# Side-chain changes in a minibinder against a cell division inhibitor

The target is a cell division inhibitor from the Bacteroidota/Chlorobiota group, possibly a single domain of it.

Target sequence: MINIKYKSGFYYLKSKQKLNTSLAKSWQFFSNPKNLFKITPKHMNFEILSDFNSMYEGLIIKYRVSPFPFTRVGWTTKITYVEKPFGFIDKQISGPFSFWEHEHKFEEKNKILWAYDVVKFKLPLGFIGRFFGGKIVKYQLKNIFEFRTKQLNKLFKK

Starting minibinder, 63 residues: SREEELKELQELAVMGEKFLAATAYYIKNVAKTDEEKRKGREAFGTLLMWYLMLLNLIKKIKQ

Computed backbone of the complex, before any changes:
Amino acid sequence: MINIKYKSGFYYLKSKQKLNTSLAKSWQFFSNPKNLFKITPKHMNFEILSDFNSMYEGLIIKYRVSPFPFTRVGWTTKITYVEKPFGFIDKQISGPFSFWEHEHKFEEKNKILWAYDVVKFKLPLGFIGRFFGGKIVKYQLKNIFEFRTKQLNKLFKK
Amino acid sequence: SREEELKELQELAVMGEKFLAATAYYIKNVAKTDEEKRKGREAFGTLLMWYLMLLNLIKKIKQ
């Protein structure tokens, strides 16, 4: 279920999903940003520009995406918190948002793994961004996270 | 409904075209300093990106 709401100047996207896997396997998958292309829509041509072996606090990740044909958007994020195998937080340093912070949480209850995403974000251009950009960005993020949900179900099907 | 959603997005596209035109006019005829022109071009680029994303979404819904 993808839910997006606006509160006190920020948008909050929340997602919760069951996965048929363990904490260890989910951590192995999500803690490697190179796996993101497997759960990002193919037309976006997700490309990681950074090289690294493990996730740690302070890690800088650069990547590019094409949200529509003939456009490339650069994005630089920093991992600001890591609690292996339960979660991590990445925050935008440079990119298309005025603010972007993505919290990833993994929780095993009663032999069921729950994956949670909380994205806090803010659009540029003040009220024009909120009025015009907000509707468009919400649609795009909903589509991206719905695709992510579908792909994760396929990757961890059982 | 899908028809209502598409109509709303198409109306939003018209508004986006107006924002782009107004920003282009600002850059050409109102902005005086290099900094004002640079900020205008940055705003135009952001609006254009959102507008093109909107057009792509409209195409996707029509399919």
């Amino acid at each position: 279920m993808i839910n997006i709401k606006y509160k006190s100047g920020f948008y909050y996207l929340k997602s919760k999903q069951k996965l048929n896997t363990s904490l260890a396997k989910s951590w192995q998958f999500f803690s490697n940003p190179k796996n993101l292309f497997k759960i990002t829509p193919k037309h976006m041509n997700f490309e990681i520009l950074s090289d690294f072996n493990s996730m740690y606090e302070g890690l800088i990740i650069k990547y590019r995406v094409s949200p529509f044909p003939f456009t490339r958007v650069g994005w630089t994020t920093k991992i600001t918190y890591v609690e292996k195998p339960f979660g991590f937080i990445d925050k935008q340093i440079s990119g298309p948002f005025s603010f972007w912070e993505h919290e990833h949480k993994f929780e095993e209850k009663n032999k069921i793994l729950w994956a949670y995403d909380v994205v806090k974000f803010k659009l540029p251009l003040g009220f024009i961004g909120r009025f015009f950009g907000g509707k468009i960005v919400k649609y795009q993020l909903k589509n991206i996270f719905e695709f992510r949900t579908k792909q994760l179900n396929k990757l961890f099907k059982k | 409904s899908r028809e209502e959603e598409l109509k709303e997005l198409q109306e939003l596209a018209v508004m986006g075209e107006k924002f782009l035109a107004a920003t282009a006019y600002y850059i050409k005829n109102v902005a005086k300093t290099d900094e004002e022109k640079r900020k205008g071009r940055e705003a135009f680029g952001t609006l254009l990106m959102w507008y093109l994303m909107l057009l792509n979404l409209i195409k996707k819904i029509k399919q």

The site is largely hydrophobic. A helical stretch of the target presents Ile128, Phe131, Phe132, Lys135, Ile136 and Tyr139, while loops supply Pro67, Phe68 and Leu123 to Leu125. The binder meets this surface with two helices.

Every structure and binding effect described here is predicted by computation, not measured. Each variant is compared with its parent, the best design up to that point.

## Glu5 to Asp and Leu47 to Val

Shortening binder Glu5 to Asp and Leu47 to Val has a negative predicted effect. In the parent, Glu5 on helix 1 hydrogen-bonds to target Tyr139, and Leu47 on helix 2 rests against target Leu125 and Phe132. Shorter side chains may not reach these partners, but the variant cannot be placed reliably, and neither mutation can be singled out.

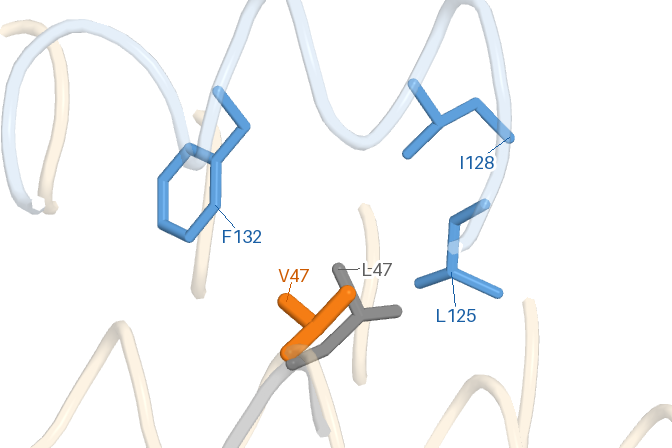
Leu47 to Val near target Leu125, Ile128 and Phe132, with the old side chain gray, the new one orange and target residues blue. Only one of the repeated predictions is pictured each time, with dashes for its possible hydrogen bonds; some don't hold up in repeat predictions, and the text doesn't count them.

## Leu9 to Phe

For Leu9 to Phe, on binder helix 1, the predicted effect is positive. Leucine touches target Tyr139; phenylalanine keeps that contact and also reaches Lys135. Its broad ring probably covers both the tyrosine and the hydrocarbon stem of the lysine. Phe9 is carried forward.

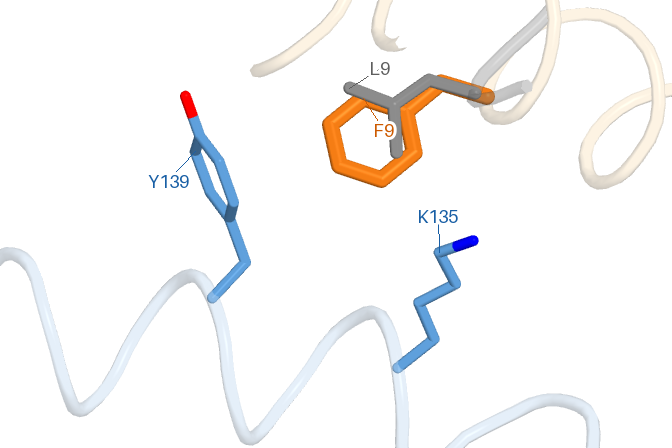
Leu9 to Phe beside target Lys135 and Tyr139.

## Thr46 to Trp

Changing Thr46 to Trp on binder helix 2 is predicted to be about neutral, so the parent stays. Threonine meets target Leu125, and tryptophan adds Pro96 and Pro124. Meanwhile, binder Trp50 loses its contact with target Val137, which may offset the extra coverage.

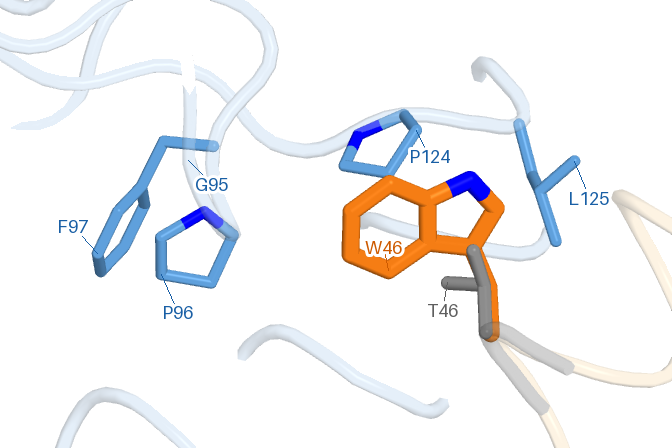
Thr46 to Trp among target Pro96, Pro124 and Leu125.

## Phe19 to Arg and Leu52 to Phe

Together, binder Phe19 to Arg and Leu52 to Phe have a strongly negative predicted effect. The parent's Phe19 lies against target Ile128 and Phe132, and its Leu52 against target Phe68. A charge on that nonpolar patch at position 19 could be costly, but there is no dependable model of this complex, and either mutation may contribute.

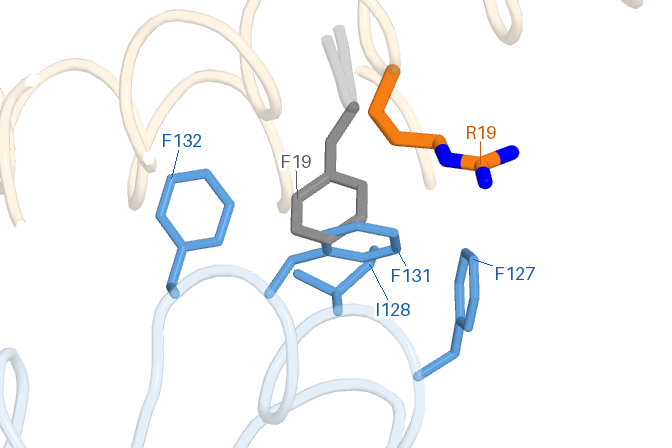
Phe19 to Arg near target Ile128, Phe131 and Phe132.

## Leu57 to Ile

Leu57 to Ile, on binder helix 2, has a positive predicted effect. Both isomers contact target Tyr139, and binder Asn56 draws away from target Phe68, so the contacts offer no clear explanation. Branching nearer the backbone may simply fit better here. The new parent carries Phe9 and Ile57.

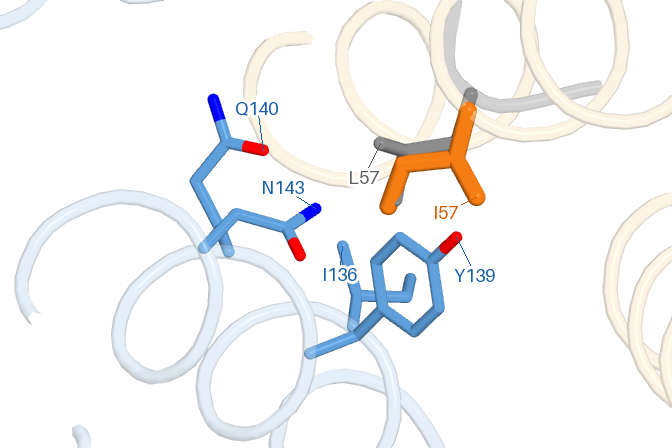
Leu57 to Ile with target Ile136, Tyr139 and Gln140.

## Asn56 to Met

The predicted effect of binder Asn56 to Met is negative. Asparagine only grazes target Pro69, whereas methionine settles against Phe68. That added contact does not account for the result, though a small polar residue may be better suited to the rim of the interface.

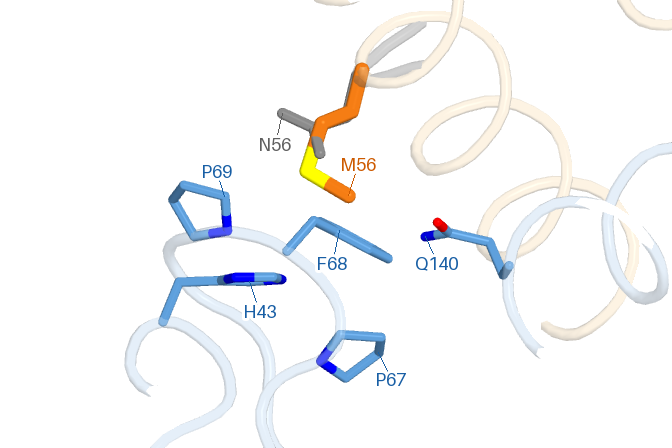
Asn56 to Met near target Pro67, Phe68 and Pro69.

## Phe19 to Leu and Trp50 to Tyr

Pairing binder Phe19 to Leu with Trp50 to Tyr gives a negative predicted effect. Leu19 retains target Ile128 and Phe132. Tyr50 still meets target Phe132, Gly133 and Val137, but gives up tryptophan's contacts with Gly129 and the Leu123 to Leu125 loop. The smaller ring seems unable to span helix and loop, although the mutation at 19 may also matter.

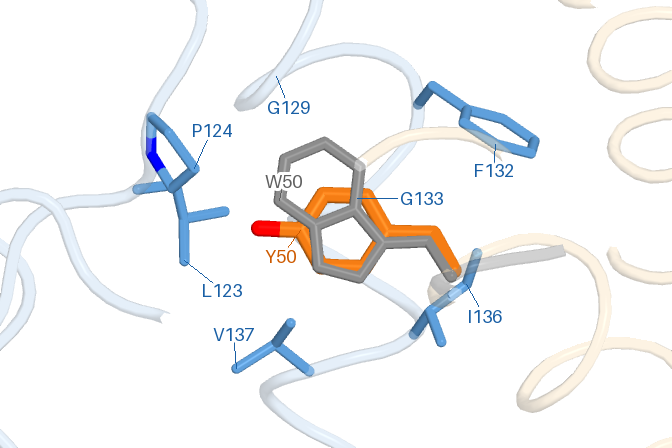
Trp50 to Tyr among target Leu123, Pro124, Phe132 and Val137.

## Tyr51 to Leu

With Tyr51 to Leu on binder helix 2, the predicted effect is negative. Tyrosine scarcely reaches target Phe132, while leucine makes fuller contact with it. The interface contacts leave this outcome unexplained.

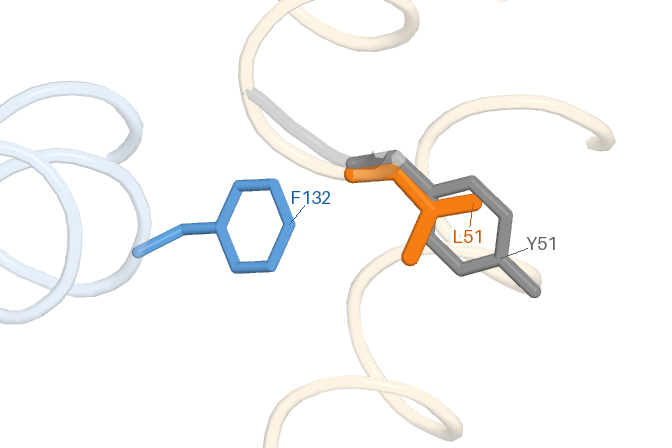
Tyr51 to Leu beside target Phe132.

## Tyr51 to Trp

At the same binder position, Tyr51 to Trp also has a negative predicted effect. Tryptophan, like leucine, sits more fully against target Phe132. Since a smaller and a larger replacement both fall behind, tyrosine's shape or hydroxyl may serve a role beyond touching the target.

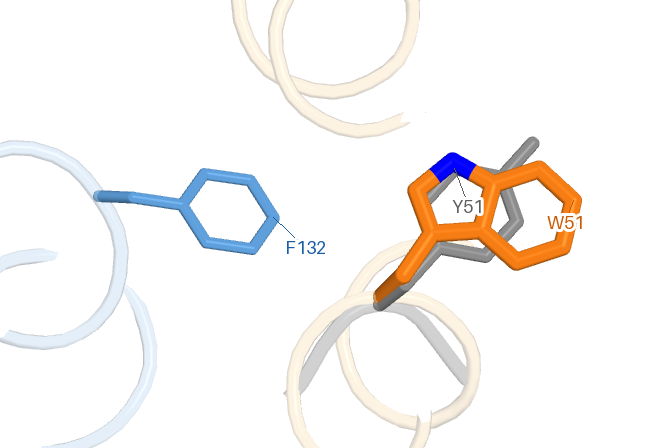
Tyr51 to Trp beside target Phe132.

## Leu12 to Ile

The mutation Leu12 to Ile, on binder helix 1, has a strongly negative predicted effect. Leucine nestles among target Phe132, Lys135 and Ile136, and isoleucine loses Ile136. Moving the branch probably spoils a close fit. The same exchange is favored at position 57, so how conservative a mutation is depends on its surroundings.

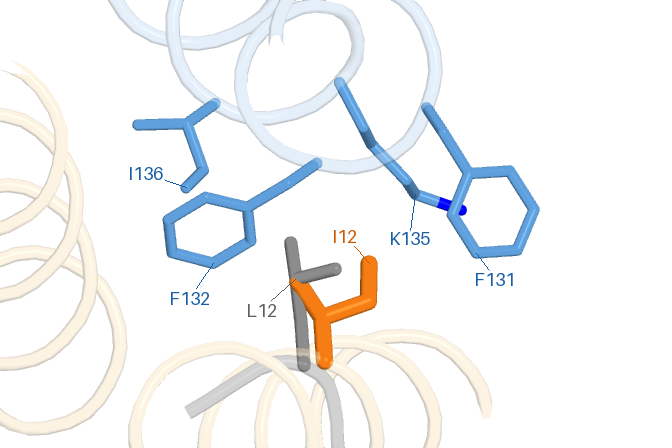
Leu12 to Ile among target Phe132, Lys135 and Ile136.

## Leu52 to Met and Ile57 to Arg

For binder Leu52 to Met with Ile57 to Arg, the predicted effect is strongly negative. Met52 gives up target Phe68 and finds no lasting partner. Arg57 stays against target Tyr139 and adds a hydrogen bond to it. On helix 1, however, Phe9 loses target Tyr139, and Leu12 loses target Phe132 and Ile136. The new bond apparently cannot make up for the packing that this pair disturbs.

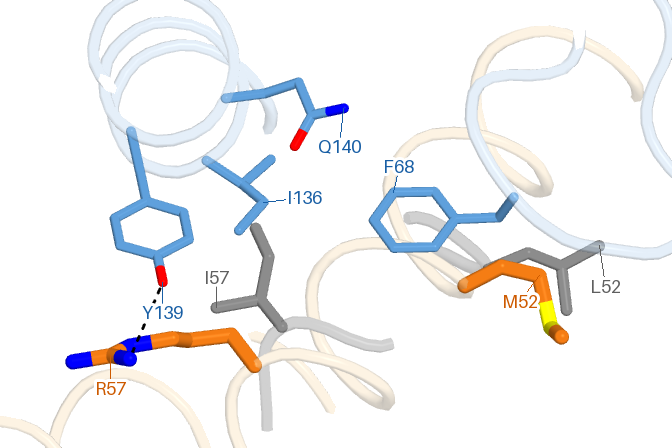
Leu52 to Met and Ile57 to Arg with target Phe68, Ile136, Tyr139 and Gln140.

## Phe19 to Tyr and Ala43 to Tyr

Binder Phe19 to Tyr and Ala43 to Tyr produce a large negative predicted effect. Tyr19 keeps target Ile128 and Phe132, and Tyr43 presses on target Leu125, which alanine hardly reaches. The contacts show no obvious fault. A hydroxyl in nonpolar surroundings at 19 and crowding at 43 are both possible causes.

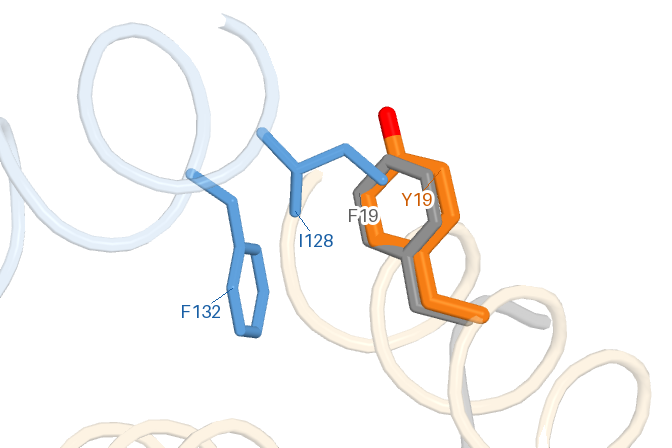
Phe19 to Tyr beside target Ile128 and Phe132.

## Phe9 to Ile and Phe19 to Met

When binder Phe9 to Ile accompanies Phe19 to Met, the predicted effect is strongly negative. In the parent, Phe9 covers target Lys135 and Tyr139, and Phe19 covers target Ile128 and Phe132. Removing both rings may loosen helix 1 from the site, but the variant's placement is too uncertain to interpret.

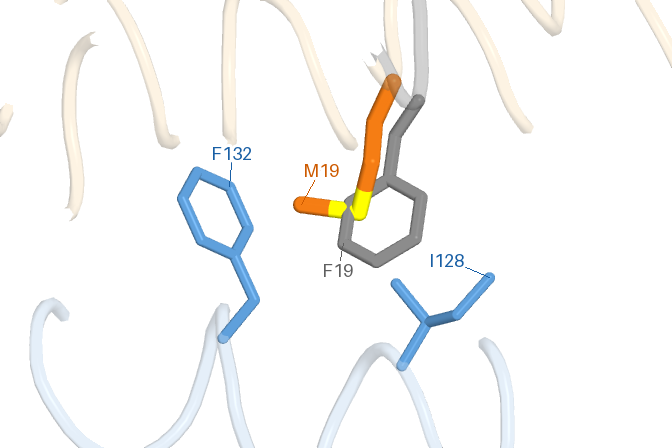
Phe19 to Met beside target Ile128 and Phe132.

## Trp50 to Tyr and Leu54 to Ala

Combining Trp50 to Tyr and Leu54 to Ala on binder helix 2 has a strongly negative predicted effect. Tyr50 holds only target Phe132 and Gly133, and Ala54 keeps target Ile136 but loses Phe132. Binder Glu8, Phe9 and Asn56 gain contacts with target Lys135, Ile136 and Phe68, respectively. These seem a poor exchange for hydrophobic bulk at the center, though the cost cannot be divided between the mutations.

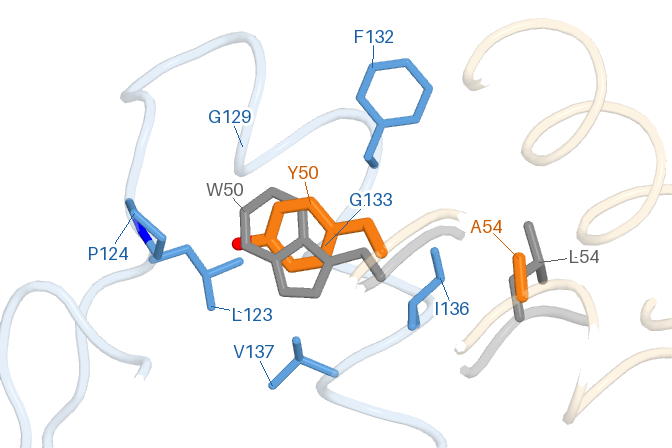
Trp50 to Tyr and Leu54 to Ala near target Phe132, Gly133, Ile136 and Val137.

## Gly16 to Tyr

Gly16 to Tyr, on binder helix 1, is negative in its predicted effect. Glycine just brushes target Phe132. Tyrosine lies against Phe132 and Ile136 and hydrogen-bonds to the Phe132 backbone, but binder Trp50 loses target Leu125 and Phe132. The new ring probably competes for space that the tryptophan already uses well.

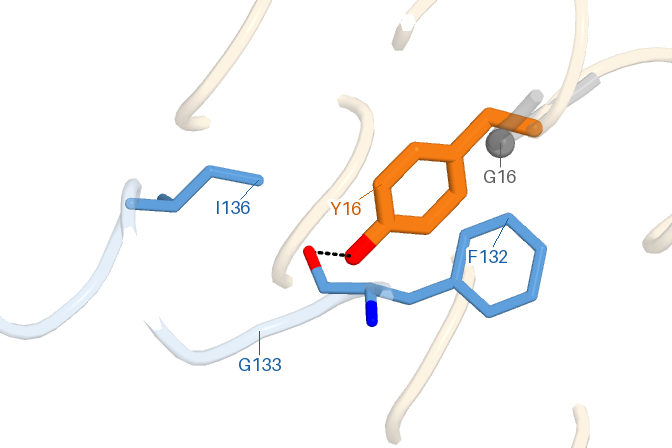
Gly16 to Tyr with target Phe132, Gly133 and Ile136.

## Phe9 to Tyr

Adding a hydroxyl through binder Phe9 to Tyr has a negative predicted effect. The ring remains on target Lys135 but leaves Tyr139. The hydroxyl's need for room or water may shift it, which suggests that being aromatic is not enough here.

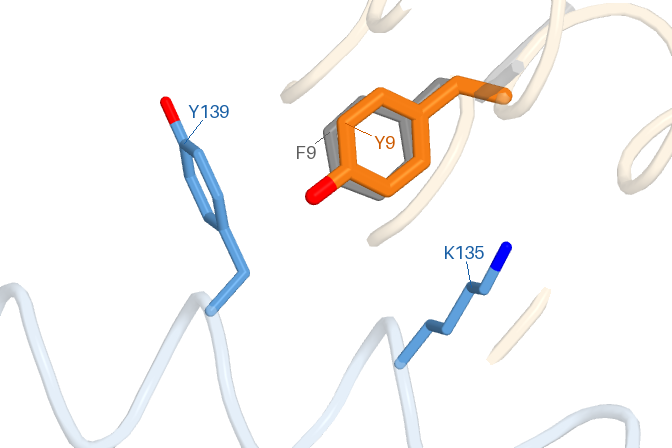
Phe9 to Tyr beside target Lys135 and Tyr139.

## Leu47 to Arg

The predicted effect of binder Leu47 to Arg is strongly negative. Leucine contacts target Leu125 and Phe132, while arginine has no consistent partner. The binder also shifts: its Leu12 trades target Ile136 for Phe131, its Thr46 and Trp50 lose target Leu125 and Leu123, respectively, and its Met49 and Leu52 move onto target Phe70. The cost of burying a charge plausibly drives this rearrangement.

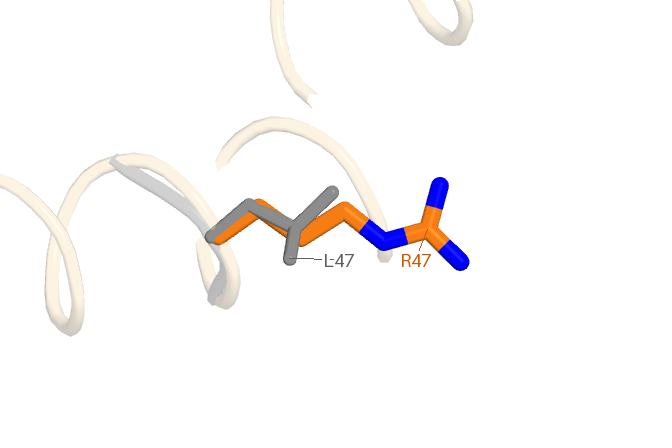
Leu47 to Arg, with the parent binder overlaid on the new pose and no target residue near enough to draw.

## Leu52 to Gly and Ile61 to Leu

Together, Leu52 to Gly and Ile61 to Leu on binder helix 2 have a positive predicted effect. Gly52 keeps only a trace of leucine's contact with target Phe68, and binder Asn56 returns to that ring. Position 61 is at the fringe of target Tyr139 before and after. Removing bulk may let the Phe68 loop sit differently, but neither mutation is tested alone. Both join Phe9 and Ile57 in the parent.

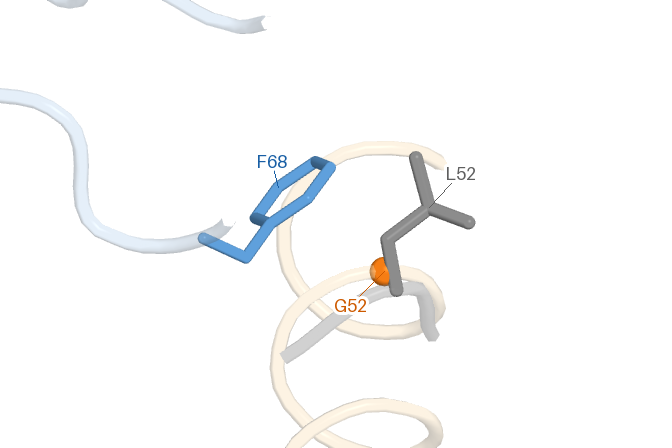
Leu52 to Gly beside target Phe68.

## Glu5 to Asn

For binder Glu5 to Asn, the predicted effect is essentially neutral, and Glu5 stays. In this parent, either residue only skims target Tyr139, which may explain the tolerance. Binder Phe19 gains target Phe131, and binder Lys60 hydrogen-bonds to target His43, without a clear net benefit.

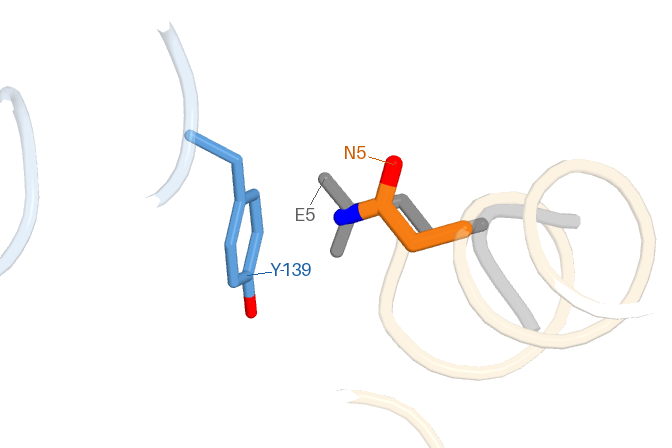
Glu5 to Asn near target Tyr139.

## The resulting design

The best design carries Leu9 to Phe, Leu52 to Gly, Leu57 to Ile and Ile61 to Leu. Relative to the start, their combined predicted effect is strongly positive, and the interface is modelled with confidence.

Final sequence: SREEELKEFQELAVMGEKFLAATAYYIKNVAKTDEEKRKGREAFGTLLMWYGMLLNIIKKLKQ

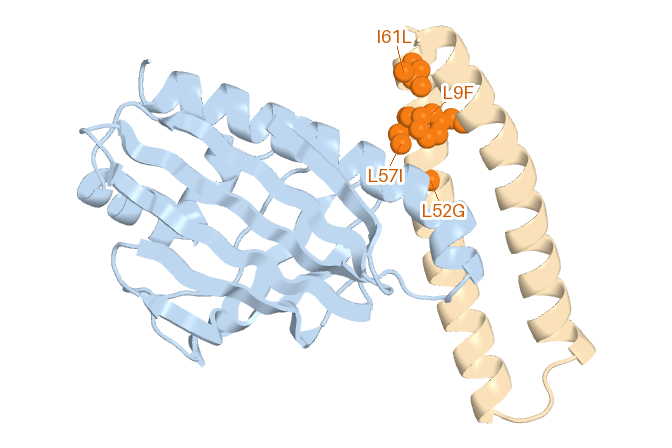
The whole final complex, with the target pale blue, the binder pale orange and side chains that differ from the start as orange spheres.

## What this target wants from a binder

The predictions favor a closely fitted hydrophobic face around target Leu125, Phe132 and Ile136. On binder helix 2, that means a broad Trp50 spanning the target's helix and loop, flanked by Leu47 and Leu54. On helix 1, they favor leucine over isoleucine at 12 and open space at Gly16. Phe19 also appears worth keeping, although it, Trp50 and Leu54 are changed only in paired mutations.

Around target Tyr139, the preferred binder residues are Phe9 and Ile57. Near target Phe68, the favored design has polar Asn56 and Gly52, the latter supported only in combination with Leu61. Binder Met15, Met53 and a salt bridge from Glu8 to target Lys135 also belong to the modelled interface but are untested.

The predictions argue against putting arginine on the hydrophobic face, shrinking its central side chains or crowding Trp50. They also give little reason to add a contact or hydrogen bond for its own sake, especially when it displaces existing packing.